Side-chain replacements in a nanobody against a Paenibacillus post-transcriptional regulator

The target is a post-transcriptional regulator from Paenibacillus, or possibly one domain of it: MAFLPMYQRLAELWTVMQRRQLTDNEKTEMDQCLKLNAKLCWDMAYLENISLMASITADVEWQHEICQEIESLQLGQDKKPGR

The starting nanobody, numbered sequentially along its chain, is: EVQLVESGGGLVQPGGSLRLSCAASGVTGSVNLVGWFRQAPGKGREFVATHVETGTTSRTNYADSVKGRFTISRDNAGNSVYLQMNSLRAEDTAVYYCLFLIRESDIGFSSGLYWGQGTQVTVSS

Modelled complex:
Amino acid sequence: MAFLPMYQRLAELWTVMQRRQLTDNEKTEMDQCLKLNAKLCWDMAYLENISLMASITADVEWQHEICQEIESLQLGQDKKPGR
Amino acid sequence: EVQLVESGGGLVQPGGSLRLSCAASGVTGSVNLVGWFRQAPGKGREFVATHVETGTTSRTNYADSVKGRFTISRDNAGNSVYLQMNSLRAEDTAVYYCLFLIRESDIGFSSGLYWGQGTQVTVSS
Repeated sequence: MAFLPMYQRLAELWTVMQRRQLTDNEKTEMDQCLKLNAKLCWDMAYLENISLMASITADVEWQHEICQEIESLQLGQDKKPGR
Repeated sequence: EVQLVESGGGLVQPGGSLRLSCAASGVTGSVNLVGWFRQAPGKGREFVATHVETGTTSRTNYADSVKGRFTISRDNAGNSVYLQMNSLRAEDTAVYYCLFLIRESDIGFSSGLYWGQGTQVTVSS
């Protein structure tokens, strides 16, 4: 799995924290990364739950729609400019 | 905290009807899927009916064994779900559980699958 730009930035900021306090701008940046990660985690958890339900119903068309939503979420991550 | 309470179960003769209700409280997100499952003694939990409603998807699914006899519905507010059961048969005897899938978009982590505690339906002469 390739790292998302937000994970790389979180790692950088966490490493800085081991040596000094973050500036106010760095704190804001860290908060933005954490908010994005939280949204991603909850969106993926929802899609996993709805995918389970679609599998139980054997509704193949619905299963395909869910796969497309998962791909769109992943592509949106890849398209965000991080640097 | 999300709580689901089923009602409407009971004893009914074959060919009869029952209407199950499930009311949710403590919901702070969207109820994107509602459903009914059942479990007969000594068996696993079995899918009965689901309805998914999102901004882009509206789908209703029934188990083959109940198609044409059972109808799932929900109220306009979306916090109550119903199962109308007609032409009941002995094999419909089970504990019936409602299911909600909630999606939280912000504060309050109530996202997830929630089950009721069950209501007994017994179809017997």

All structures and binding outcomes here are computed rather than measured.

1. R59V+L99I+S111A+G112V alters CDR2 and CDR3. Binder Arg59 forms salt bridges with target Asp59, Glu61 and Glu65 and lies against Trp62, while binder Leu99, Ser111 and Gly112 meet target Met53, Trp42 and, faintly, Asn49. The variant comes out far behind the start in the prediction. No reliable pose emerges, possibly because valine cannot pair with the acidic patch.

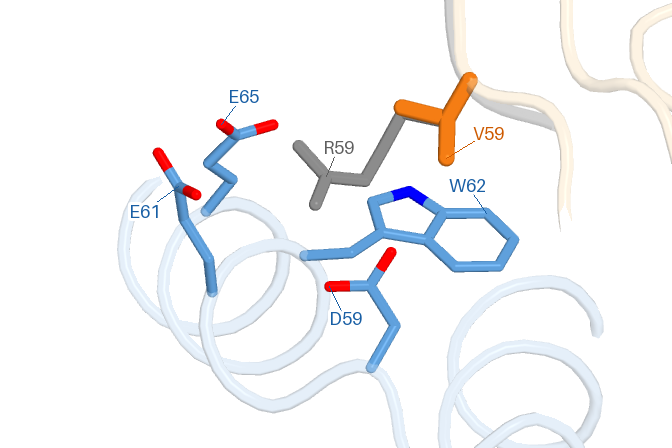
R59V on the earlier pose by target Asp59, Glu61, Trp62 and Glu65 (old side chain gray, new orange, target blue). In every panel, a dashed line is a polar contact in that particular model; a bond that most other predictions lack is treated as absent in the text.

2. T56F+T57L+L101V+L113Y replaces peripheral CDR2 threonines, binder Leu101, which rests on target Tyr46, Asn49 and Ile50, and binder Leu113, also on Asn49. This is predicted to be very harmful. The binder cannot be placed confidently; valine may be too short to span that helical surface.

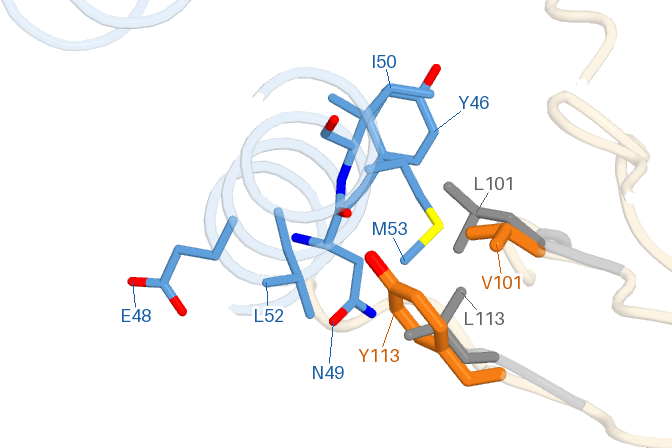
L113Y and L101V on the earlier pose, near target Tyr46, Asn49 and Ile50.

3. T57F+L101H+R103G revisits binder Thr57 and Leu101 and removes Arg103, which pairs with target Asp43 and leans on Tyr46. The prediction puts it behind the start. The pose shifts, binder His101 moving to target Leu52 and Met53 and Gly103 holding nothing, which suggests the old residues helped position CDR3.

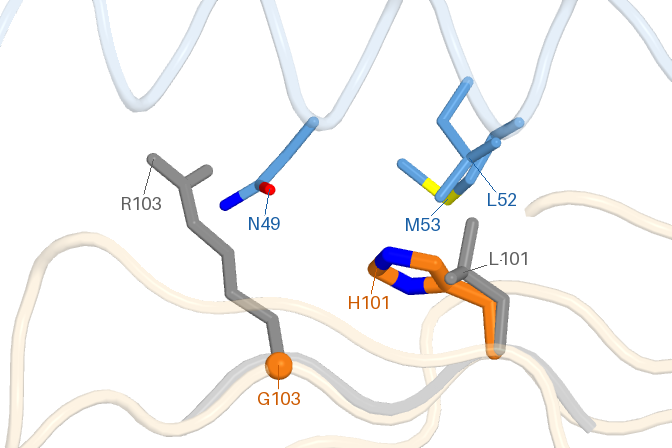
L101H and R103G in the new pose, with target Asn49, Leu52 and Met53.

4. T50H+T54D+L99I+L113F changes binder Thr50 and Thr54, which graze target Thr57 and Tyr46, and Leu99 and Leu113, which contact target Met53 and Asn49. It comes out ahead in the prediction and becomes the running best. Binder His50 lies against target Met53 and Trp62, Asp54 hydrogen-bonds to Tyr46, and Phe113 covers Asn49 and Met53, from which Ile99 retreats. Binder Arg103 gains a hydrogen bond to the target's Trp42 backbone, and Asp106 a salt bridge to Lys35. The new rings plausibly bury more hydrophobic surface, though no replacement is isolated.

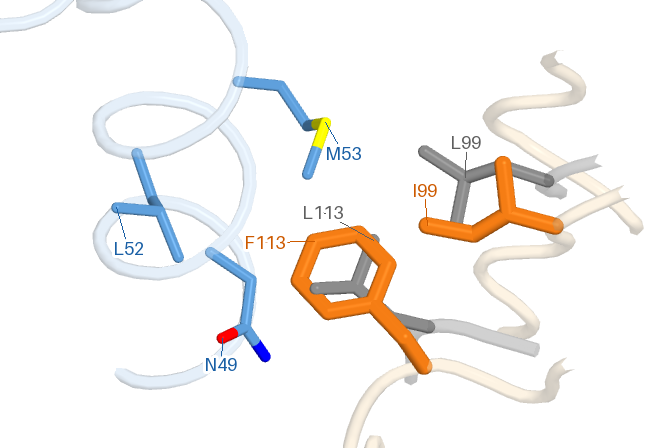
L113F and L99I beside target Asn49, Leu52 and Met53.

5. D54T+T56R+I99L reverts binder Asp54, bonded to target Tyr46, and Ile99, barely on Met53, and replaces Thr56, which skims target Glu69. The set is predicted to be harmful. Binder Arg56 pairs with Glu69 and Leu99 regains Met53, but these apparently fail to offset the lost Tyr46 hydrogen bond and loosened CDR3 contacts.

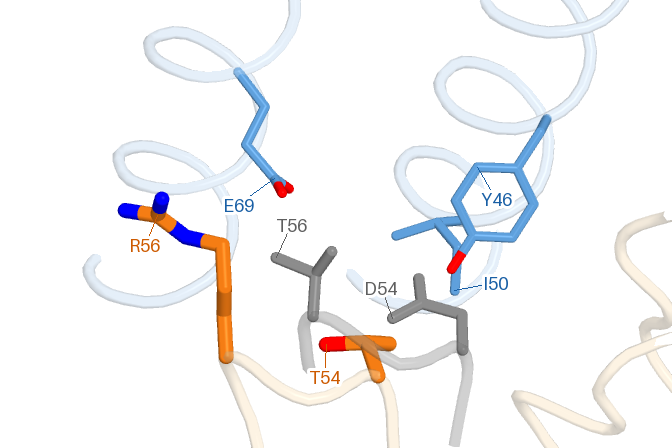
D54T and T56R with target Tyr46, Ile50 and Glu69.

6. R59G+I107V+G108P+G112A removes binder Arg59 from the acidic patch, shortens Ile107, which lies along target Lys35, Lys39 and Trp42, and replaces lightly engaged CDR3 glycines. It falls far behind the running best in the prediction. Binder Pro108 meets target Cys41 and Trp42 in a shifted pose, but Gly59 holds nothing, again suggesting that arginine is an anchor.

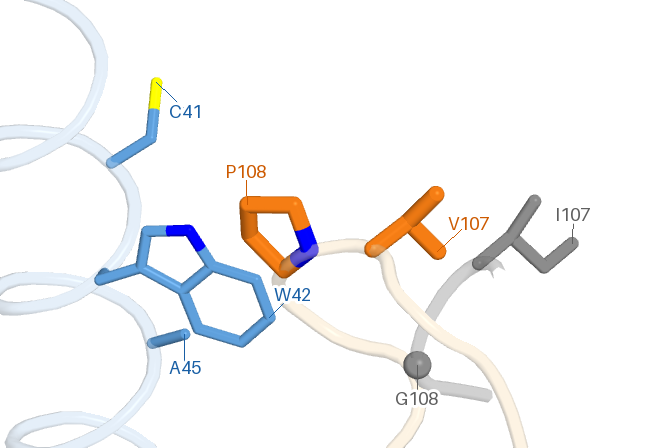
I107V and G108P in the new pose, by target Cys41, Trp42 and Ala45.

7. In L33M+R103L+G108E, binder Leu33 in CDR1 starts against target Ile50 and Met53, Arg103 against Trp42, Asp43 and Tyr46, and Gly108 just touching Trp42. The predicted harm is large. Binder Met33 keeps only Met53, and Leu103 merely brushes Tyr46. Leucine offers neither charge nor a side-chain hydrogen bond, a likely cost here.

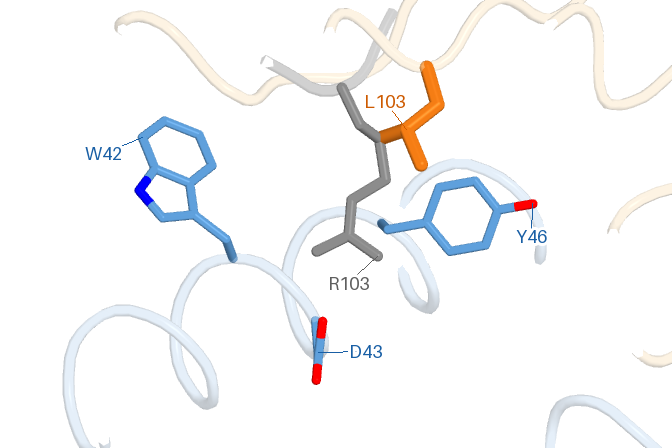
R103L facing target Trp42, Asp43 and Tyr46.

8. D54Y+T56G+F113I replaces binder Asp54 on target Tyr46, Thr56 near Glu69, and Phe113 on Asn49 and Met53. The variant comes out well behind in the prediction. Binder Tyr54 settles among target Ile50, Trp62, Glu65 and Ile66 and hydrogen-bonds to Glu69, but the pose shifts and binder Leu33 and Phe47 lose hydrophobic partners. The bulky ring may gain its contacts at their expense.

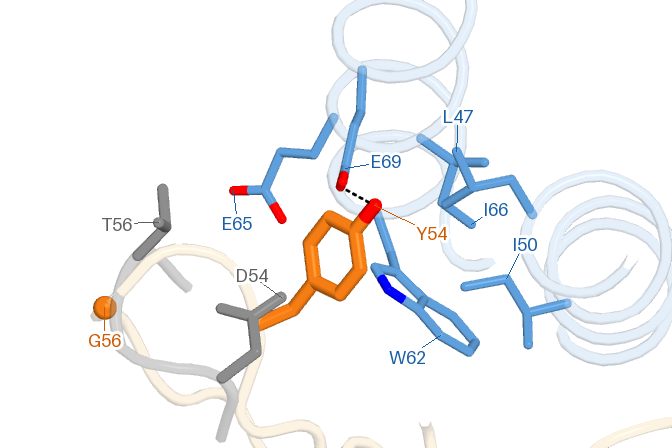
D54Y and T56G in the new pose, near target Ile50, Trp62 and Glu69.

9. H50T+V52A+T57I+F113L alters binder His50, Val52 and Thr57, all against target Trp62, and Phe113. These replacements are predicted to be harmful. Binder Ala52 keeps Trp62, but Thr50 and Ile57 leave it, and Leu113 only grazes target Asn49 and Met53, consistent with rings at 50 and 113 covering this surface better.

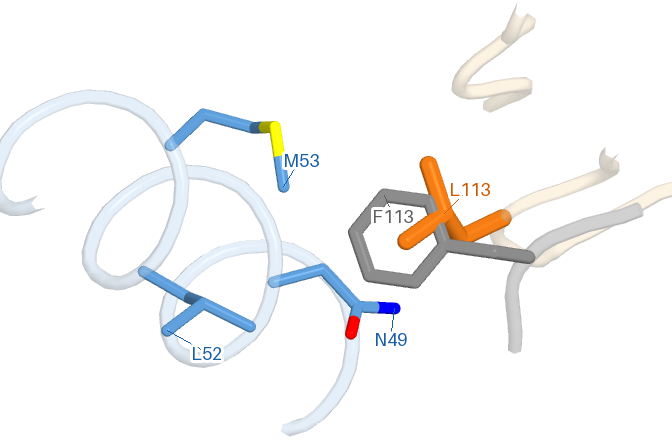
F113L beside target Asn49, Leu52 and Met53.

10. N32I+D54T+F109Y changes binder Asn32 and Asp54, both on target Tyr46, and Phe109, on Trp42. The prediction places it behind the running best. Binder Ile32 and Tyr109 keep their partners, whereas Thr54 loses the hydrogen bond and Leu101 leaves Tyr46, so a looser hold on that tyrosine is a plausible cause.

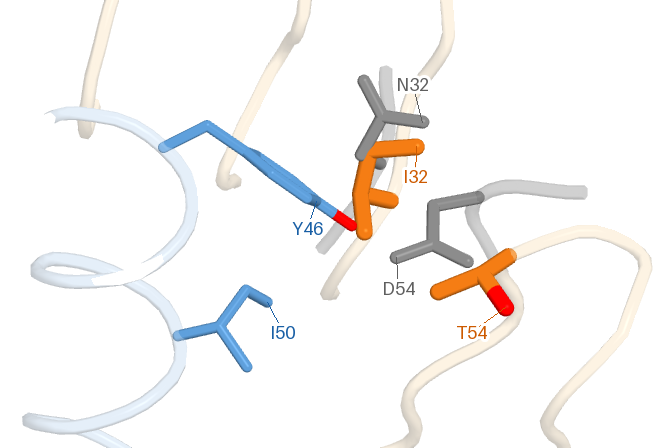
N32I and D54T near target Tyr46 and Ile50.

11. N32L+L33I+V52F+R103I puts hydrophobic replacements at binder Asn32 (on target Tyr46), Leu33 (Ile50, Met53), Val52 (Trp62) and Arg103 (Trp42, Asp43, Tyr46). It is predicted to be strongly harmful. Binder Phe52 reaches target Ile50, but Ile33 and Leu101 lose it, and Ile103 retains only Tyr46. Added bulk seems a poor exchange for arginine's polar bonds.

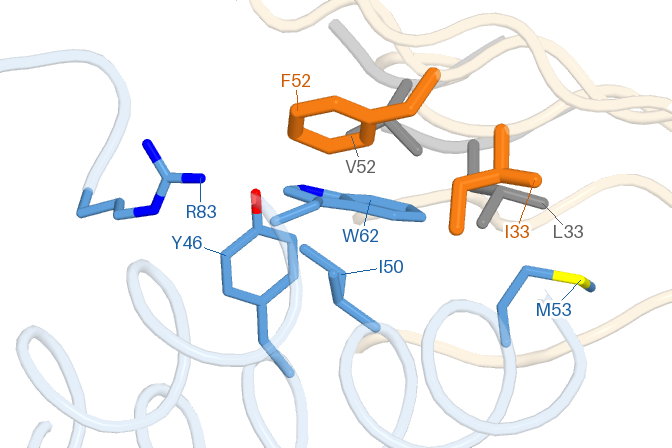
V52F and L33I among target Tyr46, Ile50, Met53 and Trp62.

12. V52D+D54E+G108I involves binder Val52 on target Trp62, Asp54 on Tyr46, and Gly108 at the edge of Trp42. This variant trails by a wide margin in the prediction. Binder Asp52 sets a charge against the tryptophan, near the target's acidic patch, and the longer Glu54 loses the Tyr46 hydrogen bond; either could be costly.

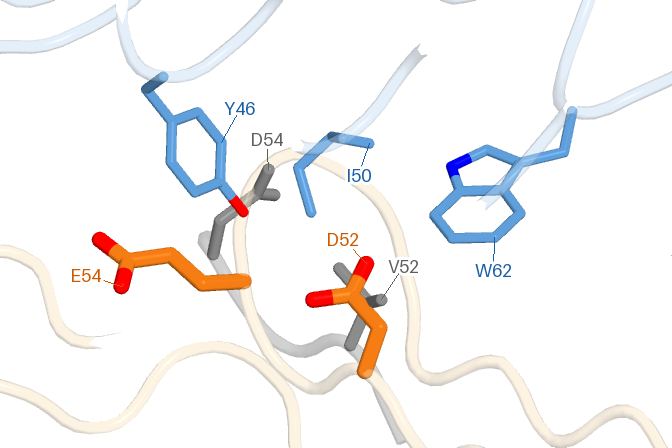
V52D and D54E with target Tyr46, Ile50 and Trp62.

13. R59Y+I99V+F109I replaces binder Arg59, paired with target Asp59 and Glu65, Ile99, barely on Met53, and Phe109, on Trp42. It comes out far behind in the prediction, and no dependable pose is found. Tyrosine could in principle pack on target Trp62, but it lacks the positive charge.

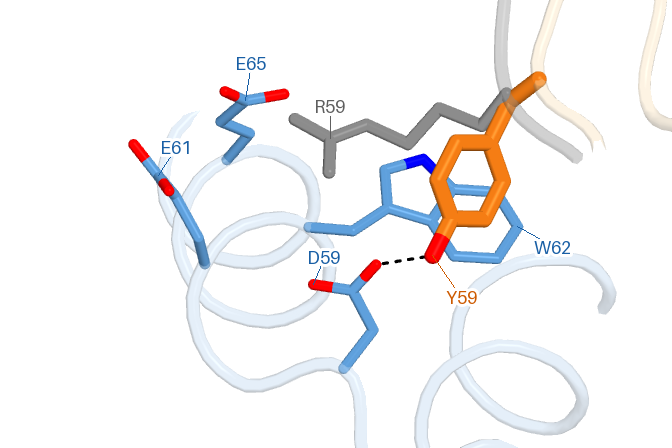
R59Y by target Asp59, Glu61, Trp62 and Glu65.

14. L33V+R59N+D106S+I107E shortens binder Leu33, on target Ile50 and Met53, neutralizes Arg59 and Asp106, the partner of target Lys35, and charges Ile107, on Lys35, Lys39 and Trp42. The combination is predicted to be very harmful. The pose is unresolved, but polarity without charge appears insufficient at binder position 59.

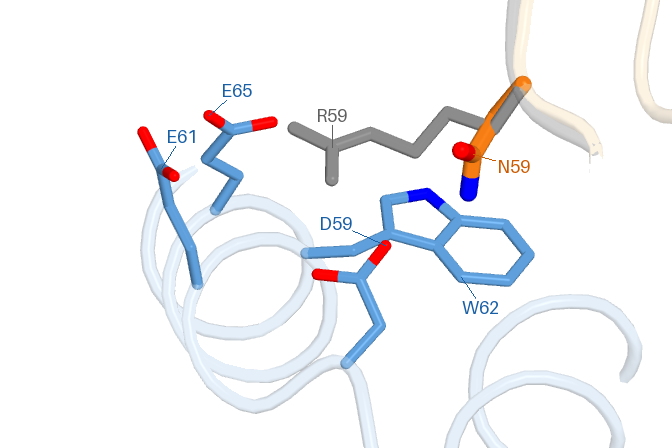
R59N on the earlier pose, by target Asp59, Glu61, Trp62 and Glu65.

15. H50F+L101H+D106E+F109R changes binder His50 (on target Met53 and Trp62), Leu101 (Tyr46, Asn49, Ile50), Asp106 (Lys35) and Phe109 (Trp42). It comes out behind in the prediction. Binder Phe50 adds target Ile56 and Thr57, and His101 hydrogen-bonds to Asn49 but loses Ile50, while Glu106 and Arg109 disengage. The CDR3 losses may mask any benefit from phenylalanine.

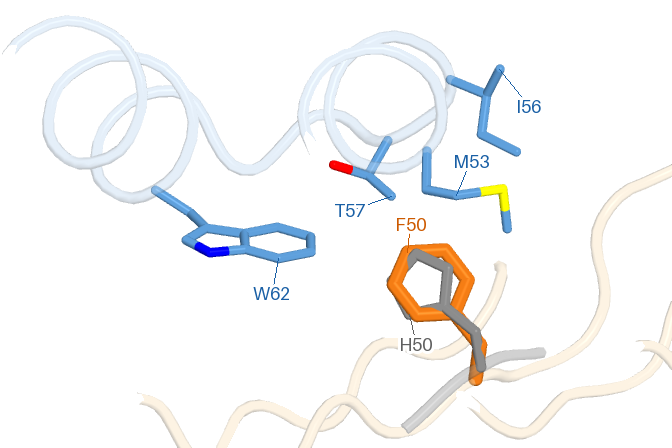
H50F among target Met53, Ile56, Thr57 and Trp62.

16. F109G+S110P+G112Y reworks CDR3, where binder Phe109 rests on target Trp42, Ser110 skims Trp42, Ala45 and Asn49, and Gly112 grazes Asn49. The set is predicted to be helpful and becomes the running best. Binder Pro110 takes over packing on Trp42 and Ser111 hydrogen-bonds to Asn49, although Tyr112 has no steady partner and the Lys35 salt bridge disappears. Glycine and proline together may favor a better-fitting turn.

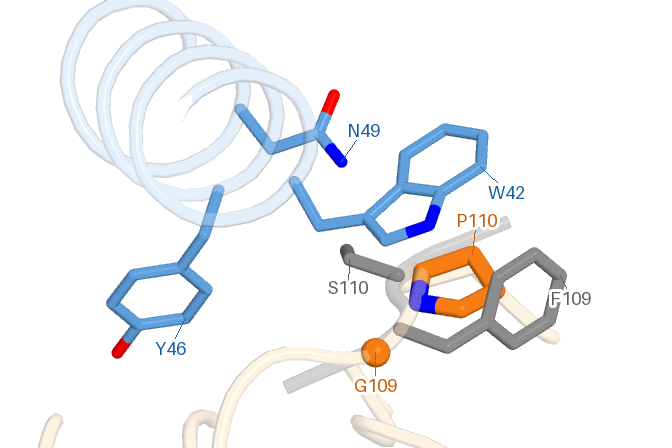
S110P and F109G beside target Trp42, Tyr46 and Asn49.

17. V52K+D54T+L101T+S111Q replaces binder Val52 on target Trp62, Asp54 on Tyr46, Leu101 on Tyr46, Asn49 and Ile50, and Ser111, bonded to Asn49. The prediction leaves it far behind the new running best. With no trustworthy pose the cause is uncertain, though polar residues at 52 and 101 probably suit these largely hydrophobic sites poorly.

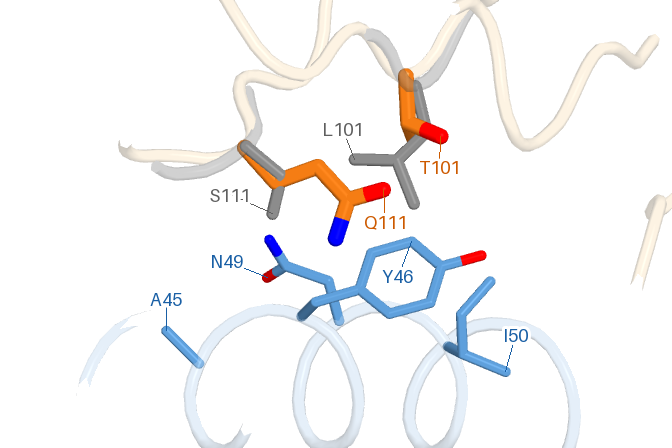
L101T and S111Q on the earlier pose, near target Tyr46, Asn49 and Ile50.

18. R59V+L101F+S111L takes binder Arg59 from target Asp59, Trp62 and Glu65 and enlarges Leu101 and Ser111, both touching Asn49. It is predicted to be severely harmful, and the binder finds no settled placement. Crowding is possible, but every variant lacking Arg59 fares this badly.

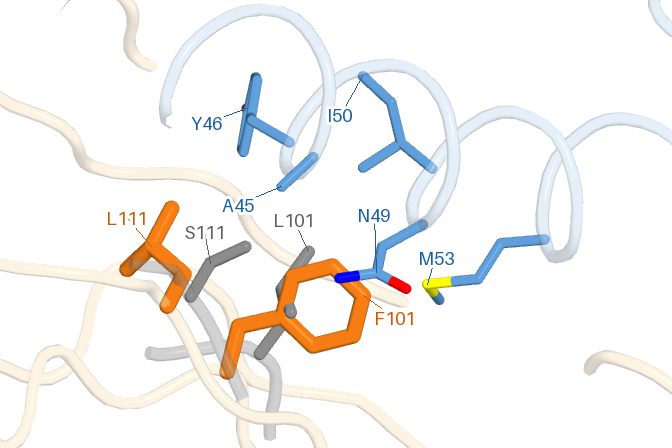
L101F and S111L on the earlier pose, near target Tyr46, Asn49 and Met53.

19. H50T+T56K+I107R+G109I alters binder His50, on target Met53 and Trp62, the unengaged Thr56, and Ile107 and Gly109, which brush target Lys39 and Trp42. It comes out behind in the prediction. Binder Lys56 pairs with target Glu69, but Thr50 loses Trp62 and Arg103 its backbone hydrogen bond. Again, a peripheral salt bridge seems not to repay central losses.

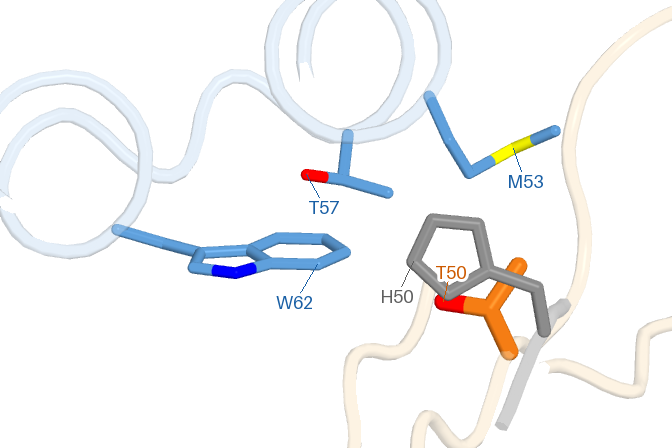
H50T with target Met53, Thr57 and Trp62.

The best design, from trial 16, carries T50H+T54D+L99I+F109G+S110P+G112Y+L113F and comes out far ahead of the start in the prediction, with a moderately confident interface: EVQLVESGGGLVQPGGSLRLSCAASGVTGSVNLVGWFRQAPGKGREFVAHHVEDGTTSRTNYADSVKGRFTISRDNAGNSVYLQMNSLRAEDTAVYYCIFLIRESDIGGPSYFYWGQGTQVTVSS

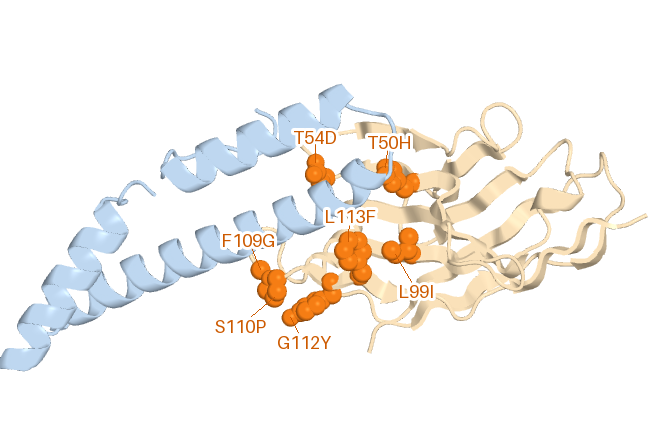
The final complex, target pale blue and binder pale orange, with changed side chains as orange spheres.

Because replacements always come in groups, preferences at single positions are inferences. The predictions favor binder arginines at 59, for target Asp59 and Glu65, and at 103, for Asp43 and the Trp42 backbone. Between them, target Tyr46, Ile50, Met53, Ile56 and Trp62 suit close packing: binder leucines at 33 and 101, valine at 52, rings at 50 and 113, and the untested framework Phe37 and Phe47. Short polar binder residues, Asp54 and Ser111, hydrogen-bond to target Tyr46 and Asn49, while binder Pro110 covers Trp42. The predictions disfavor removing either arginine, charging position 52, resizing Leu101 or Asp54, and trading central contacts for a salt bridge to target Glu69.